# Designing a nanobody against the heme-degrading monooxygenase IsdG

An arginine on a long loop of IsdG, a heme-degrading monooxygenase from Bacillota, stands out in this site: four residues of the starting nanobody's CDR2 touch it. Nearby, the target offers a hydrophobic patch and a helix. All structures and binding outcomes described here come from computation, not measurement.

Target sequence: MFIETKKFTVKKGYAENIINKFSRPRNEDDTNERKKPQGLIDVTIMQKLRKEEHEEVIVMFRWESQEDHKNFKLSDAHKEGHKNKGEKPDFIINVSVDMYDVKHINM

Starting nanobody: QVQLQESGGGLVQPGGSLRLSCAASGTDVGENAMGWYRQAPGKERELVASITAYGMIDYAESVEGRFTISRDNVKNTLYLQMNSLKPEDTAMYYCRDEFYPSWGQGTQVTVSS

Structure prediction before any mutation:
């Protein structure tokens, strides 16, 4: 199991933008099967509860393997756009990306 | 500024096909959750299809198997291929960037015999 985390530090009031960026919108009444890439287990979006000057959101991606994550990144859905879209939103203060190899799960 | 421009709507007979496009600027369709929504007269706007940066795709039950969402990250454009169109698909269709929540002006799809 392979985990990627993205930690966003944002200006107050902007955590919802990060939550929406990674959320998977769906009609409430729909029951049909949801599609996801090979090996993606789930995505968990968490907001830090402690009130501070800035807000913090972690997006946690769980993959069956690092190879599945790598294969997804090589797929056409993740190919780079080469157009110059380099503006970062000013409400994003920091983004930290970490990757973990899961060694053990106690159940 | 985020701008979304929908196109490709029109009048089509039942069973026909259309391809909608959403040209985006000021945002990156490959980095954000993106969706197609529709609104028929007298009804609420509803989600039709969505795609996330990590390739997670959803369809409304009413369009599954008939509609396909896709994107071109080079052209920064979101697509909706609509096949086997039915009169109940008649609506104004909108694309939406969920990170920069805004609506385009929409493109009208009318399915009539």
């Amino acid at each position: 199991m392979f985990i990627e985390t993205k930690k966003f530090t944002v200006k107050k009031g902007y955590a919802e933008n990060i939550i929406n960026k990674f959320s998977r919108p769906r009609n409430e009444d729909d029951t049909n099967e949801r599609k996801k890439p090979q090996g993606l287990i789930d995505v968990t979006i968490m907001q830090k509860l402690r009130k501070e000057e800035h807000e913090e959101v972690i997006v946690m991606f769980r993959w069956e393997s690092q190879e599945d994550h790598k294969n997804f990144k090589l797929s056409d859905a993740h190919k780079e756009g080469h157009k110059n879209k380099g503006e970062k939103p000013d409400f994003i203060i920091n983004v930290s990306v970490d990757m973990y190899d899961v060694k053990h799960i106690n159940m | 500024q985020v701008q979304l421009q929908e196109s490709g709507g029109g009048l089509v007979q039942p069973g026909g096909s259309l391809r909608l496009s959403c040209a985006a600027s000021g945002t990156d369709v490959g980095e954000n959750a993106m969706g197609w929504y529709r609104q028929a007269p007298g009804k609420e706007r509803e989600l039709v299809a969505s795609i996330t940066a990590y390739g997670m795709i959803d369809y409304a039950e009413s369009v599954e198997g008939r509609f396909t969402i896709s994107r071109d990250n080079v052209k920064n454009t979101l697509y909706l291929q609509m096949n086997s169109l039915k009169p109940e698909d008649t609506a104004m269709y909108y694309c939406r960037d969920e990170f920069y929540p805004s609506w385009g002006q929409g493109t009208q799809v009318t399915v009539s015999s």

Numbering runs sequentially along each chain, without an antibody scheme. Residues belong to the nanobody unless identified as the target's. Each step is compared with the template, the best design so far.

1. Q: What does Ala53Val + Tyr54Phe do in CDR2? A: Predicted affinity is much lower. Val53 reaches target Phe22, while residue 54 leaves it for target Pro37, Leu40 and Val43. Ile57 loses backbone hydrogen bonds to target Arg24 and Lys35, which may outweigh the added packing.

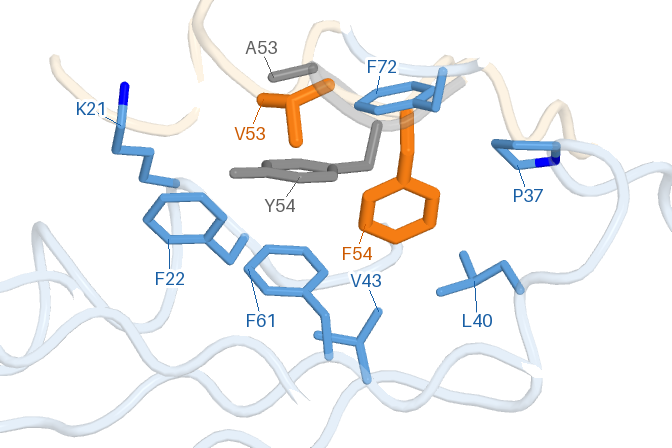
Ala53Val + Tyr54Phe near target Phe22, Phe61 and Phe72, with old side chains gray, new ones orange and target residues blue. Throughout, dashed lines are the polar contacts of just the one model drawn; the text counts only contacts that most of the models share.

2. Q: How does Phe99Leu fare in CDR3? A: It is predicted to be harmless, but is not adopted. Leucine gives up target Pro89 while keeping the backbone hydrogen bond to target Asn17 and contact with target Lys21 and Phe91. An aromatic ring seems unnecessary here.

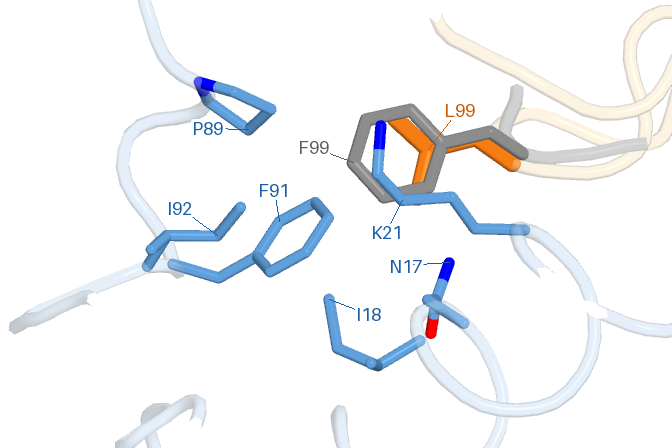
Phe99Leu beside target Asn17, Lys21, Pro89 and Phe91.

3. Q: What follows from Asp28Gln + Glu98Tyr + Phe99Leu? A: The variant is expected to be a stronger binder and becomes the template. In CDR1, residue 28 shifts from target Lys85 to Gly86. Tyr98 touches target Asn20 and Pro25 as glutamate did, though a ring may suit proline better. Ala33 and Ala53 gain packing too. Leu99 alone changed little, but the other two mutations cannot be separated.

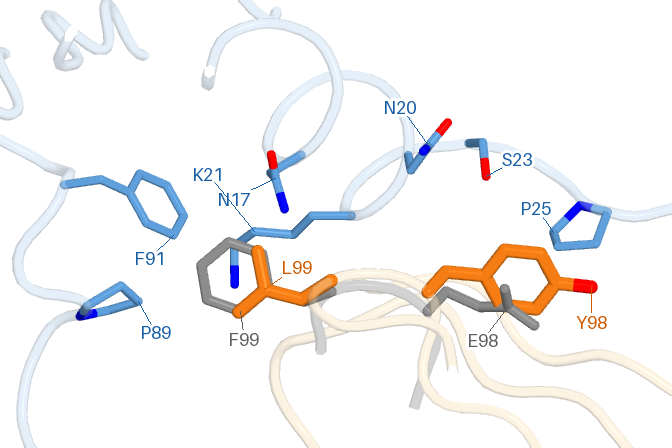
Glu98Tyr + Phe99Leu near target Asn17, Asn20, Lys21 and Pro25.

4. Q: What about Tyr54Leu + Tyr98Met? A: The calculation strongly disfavors the pair. Residue 54 trades target Phe22, Leu40 and Val43 for Pro37 and Phe72, while Met98 keeps tyrosine's partners. Leucine may fit the hydrophobic patch poorly, although neither mutation is tested alone.

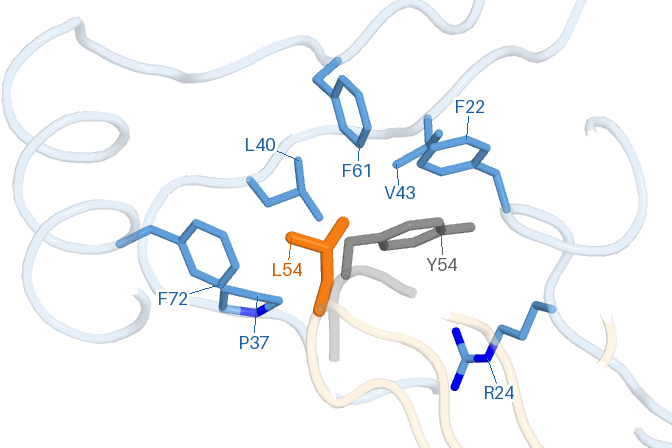
Tyr54Leu among target Phe22, Pro37, Phe61 and Phe72.

5. Q: How does CDR3 respond to Tyr98Phe + Tyr100His? A: Predicted affinity falls sharply. Phe98 still meets target Asn20 and Pro25, but His100 has no stable partner where tyrosine lay against target Pro89 and Phe91. The smaller, more polar ring plausibly covers that surface less well.

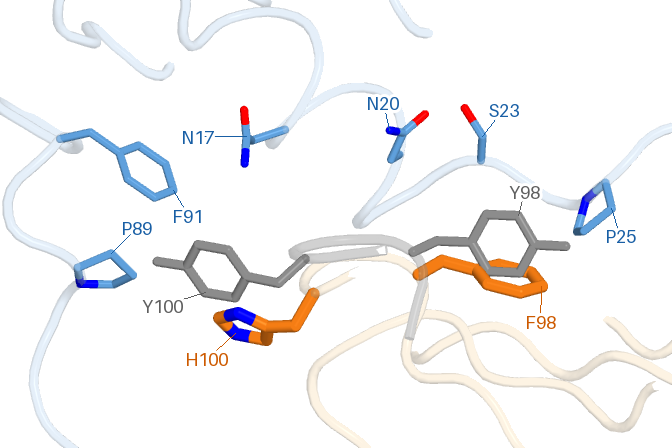
Tyr98Phe + Tyr100His with target Asn20, Pro25, Pro89 and Phe91.

6. Q: What is the effect of Tyr59Pro in CDR2? A: It is predicted to be helpful and is carried forward. Tyrosine only grazed target Asp30 and Thr31, whereas the Pro59 backbone hydrogen-bonds to target Asn32. Asp58 gains a salt bridge to target Arg34, though Ile57 lets go of target Lys35. Proline's restricted backbone may position this stretch against the target loop.

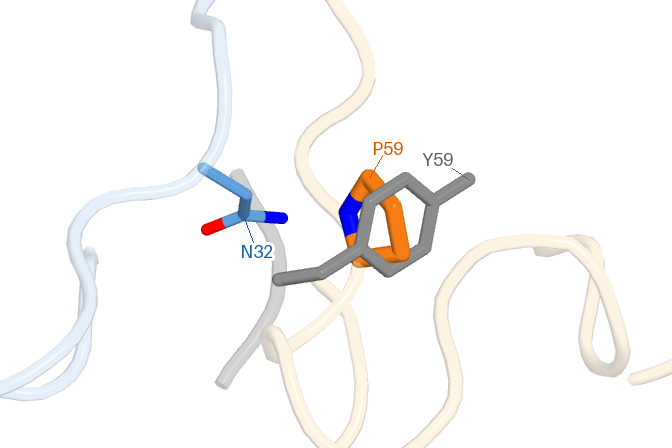
Tyr59Pro beside target Asn32.

7. Q: What happens with Ser50Leu + Tyr54Ile + Tyr100Met? A: A much weaker binder is expected. The complex cannot be modelled reliably, so new contacts offer no explanation. Chemically, leucine lacks the hydroxyl with which Ser50 bonds to the backbone of target Pro25.

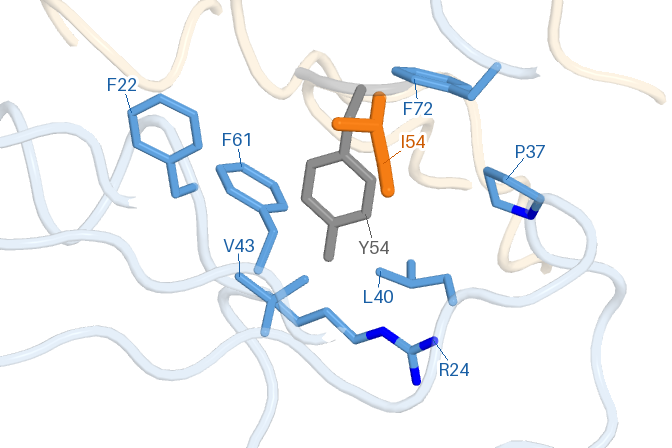
Tyr54Ile with target Val43, Phe61 and Phe72.

8. Q: How does Gly26Arg fare in CDR1? A: Predicted affinity is about the same, and the template stays. Glycine only brushed target Glu87, and arginine finds no lasting contact, suggesting a position at the interface's fringe.

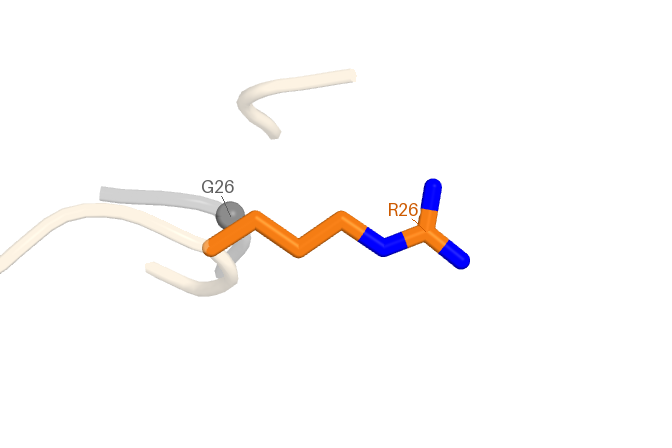
Gly26Arg, with no target residue near enough to draw.

9. Q: What does Tyr54Ile + Asp58Tyr do? A: It is predicted to be very harmful. Ile54 stays on the hydrophobic patch, swapping target Val43 for Leu40. Tyr58 still touches target Arg24 but cannot replace aspartate's salt bridges to target Arg24 and Arg34. Lost charge pairing is one likely contributor.

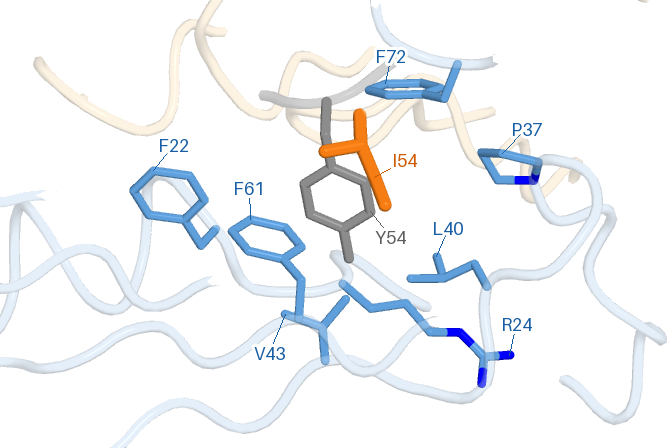
Tyr54Ile near target Leu40, Val43, Phe61 and Phe72.

10. Q: What comes of Tyr98Met + Leu99Trp + Tyr100Gly? A: The calculation heavily disfavors it. No dependable binding arrangement emerges. Three neighbors that contacted the target's helix and its Pro25, Pro89 and Phe91 change at once, so the cause stays unresolved.

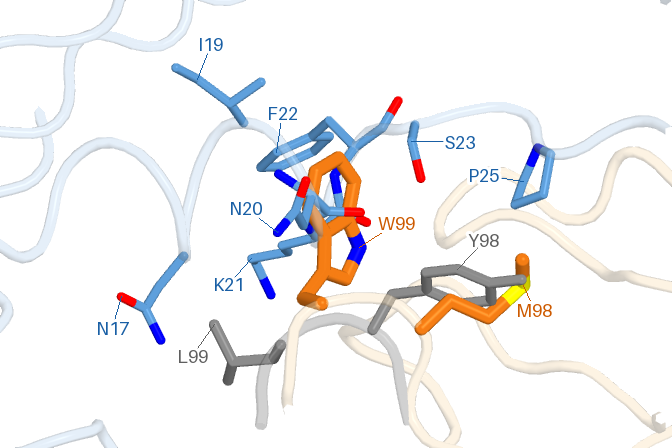
Tyr98Met + Leu99Trp, laid onto the template's pose, near target Asn17, Asn20, Lys21 and Pro25.

11. Q: And Ala53Gly + Tyr98Ala + Leu99Trp? A: Predicted affinity is far lower. Trp99 adds contact with target Ile18, Pro89 and Phe91, but loses the backbone bond to target Asn17 and appears to displace Tyr100. Gly53 and Ala98 give up target Phe22 and Pro25, respectively. One larger side chain apparently does not offset these losses.

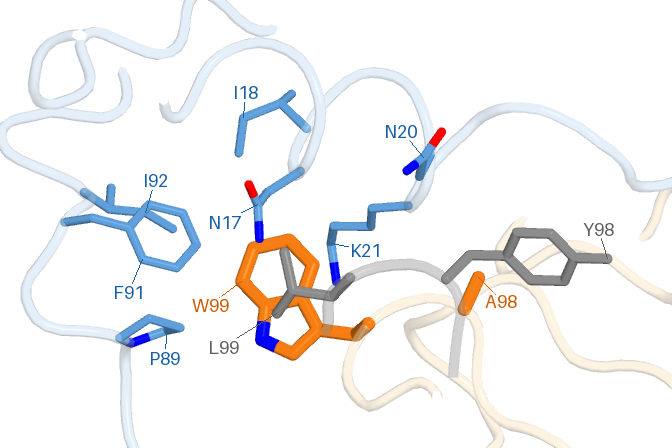
Tyr98Ala + Leu99Trp with target Asn17, Asn20, Pro89 and Phe91.

12. Q: How does Tyr54Phe + Tyr98Glu compare? A: This variant is expected to bind much more weakly. Phe54 loses target Val43, Glu98 loses target Pro25, and Ser50 no longer bonds to that proline's backbone. The result fits a preference for uncharged bulk at 98, but Phe54 may also contribute.

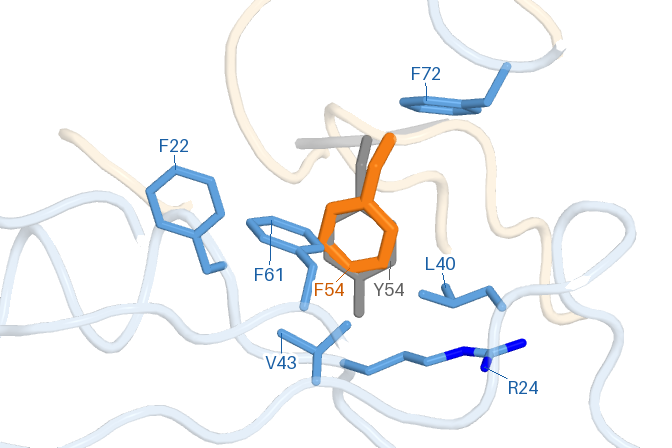
Tyr54Phe beside target Val43, Phe61 and Phe72.

13. Q: What does Tyr98Leu do alone? A: The calculation shows no clear preference, so Tyr98 stays. Leucine retains target Asn20 and Pro25, suggesting that nonaromatic bulk suffices. The Ser50 hydrogen bond disappears here too, so its loss alone probably does not explain step 12.

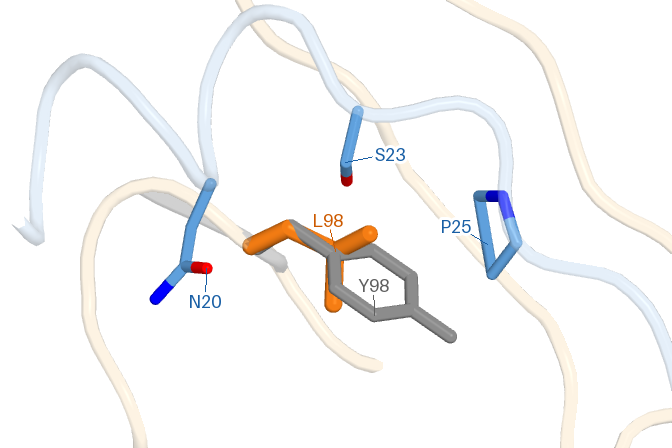
Tyr98Leu near target Asn20, Ser23 and Pro25.

14. Q: What happens with Tyr54Met + Pro101Leu? A: Predicted affinity is higher, and both mutations enter the template. Met54 keeps target Phe61 and Phe72 and exchanges target Val43 for Leu40 and Trp63. Its flexible, unbranched chain may reach where rings and branched chains do not. In CDR3, Pro101 had no stable partner, while Leu101 takes over target Asn20 from Tyr98. Either mutation could supply the gain.

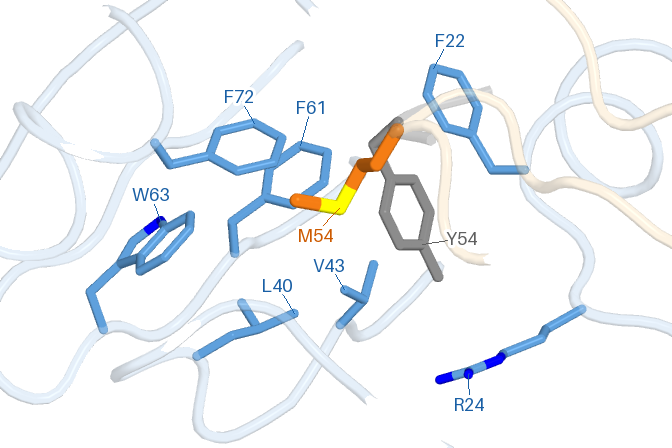
Tyr54Met among target Leu40, Phe61, Trp63 and Phe72.

15. Q: What is the effect of Pro59Asp + Leu99Asp? A: The pair is predicted to be very harmful. Asp59 preserves the backbone bond to target Asn32. Asp99 forms a salt bridge with target Lys21 but sheds packing against target Asn17 and Phe91, and the nanobody's Asn32 and Ala33 lose their hydrogen bonds to that lysine. The new charge pair seems a poor exchange.

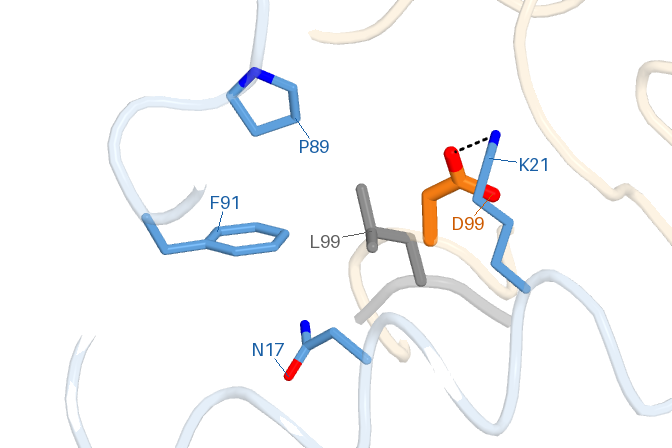
Leu99Asp with target Asn17, Lys21, Pro89 and Phe91.

16. Q: How does Gln28Leu + Asp58Tyr fare? A: Predicted affinity drops steeply. Leu28 loses target Gly86, and Tyr58 rests against target Arg24 and Arg34 without aspartate's salt bridges. Although Glu64 now pairs with target Arg34, this result and step 9 together suggest that the charge at 58 matters.

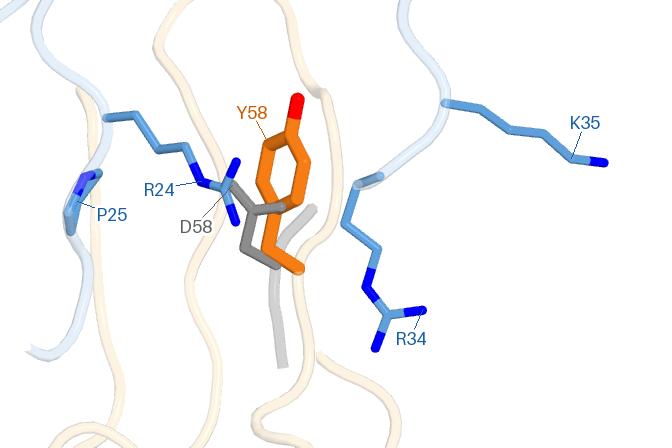
Asp58Tyr beside target Arg24 and Arg34.

17. Q: What does Ala53Ile + Leu101Ile do? A: A weaker binder is expected, and the template stands. Ile53 meets target Phe22 just as alanine did, while Ile101 nearly loses target Asn20. Branching next to the backbone may fit less well at either position.

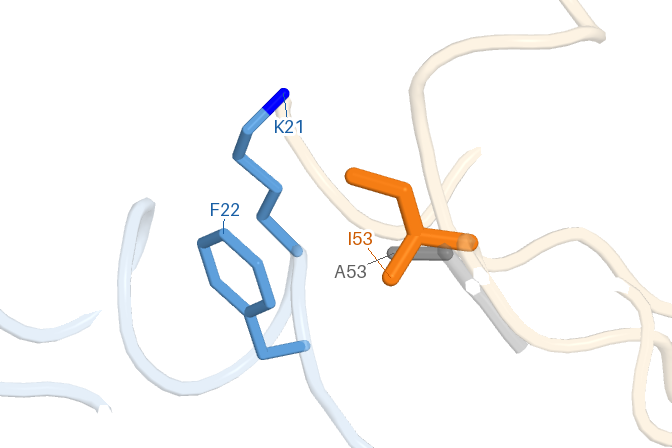
Ala53Ile near target Lys21 and Phe22.

The best design is the template from step 14, carrying Asp28Gln + Tyr54Met + Tyr59Pro + Glu98Tyr + Phe99Leu + Pro101Leu. Its predicted affinity is far higher than the starting nanobody's, and its interface is modelled with confidence.

Final nanobody: QVQLQESGGGLVQPGGSLRLSCAASGTQVGENAMGWYRQAPGKERELVASITAMGMIDPAESVEGRFTISRDNVKNTLYLQMNSLKPEDTAMYYCRDYLYLSWGQGTQVTVSS

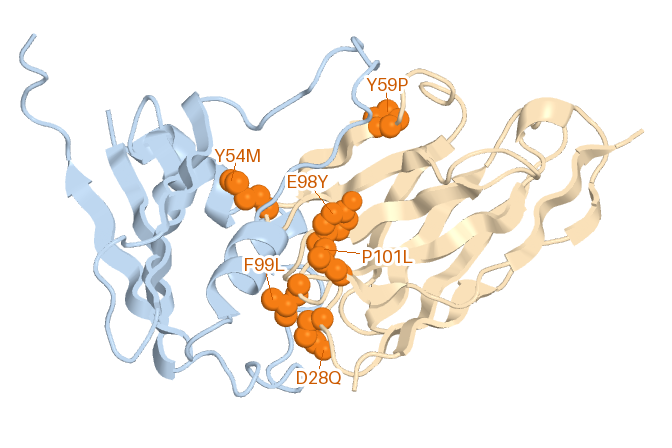
The whole final complex, with the target pale blue, the nanobody pale orange and side chains that differ from the start as orange spheres.

Along the target's long loop, the predictions favor an acidic Asp58 facing target Arg24 and Arg34, followed by Pro59, the only gain traced to a single mutation. Met56 and the framework residues Leu47, Glu61 and Glu64 also contact this loop, though none is varied. At the hydrophobic patch, the favored combination is a small Ala53 and a flexible Met54.

Around the target's helix, the predictions favor keeping the hydrogen bonds from nanobody residues 31 to 33 to target Lys21, alongside a largely hydrophobic CDR3. That means tyrosine or leucine at 98 for target Pro25, leucine or phenylalanine at 99 for target Asn17 and Lys21, tyrosine at 100 for target Phe91, and leucine at 101 for target Asn20.

The calculation disfavors designs with tyrosine at 58, aspartate or tryptophan at 99, a replacement for Ala53 or Tyr100, or phenylalanine, leucine or isoleucine at 54. Each of these is tested only alongside other mutations, so the case for avoiding any one of them remains an inference.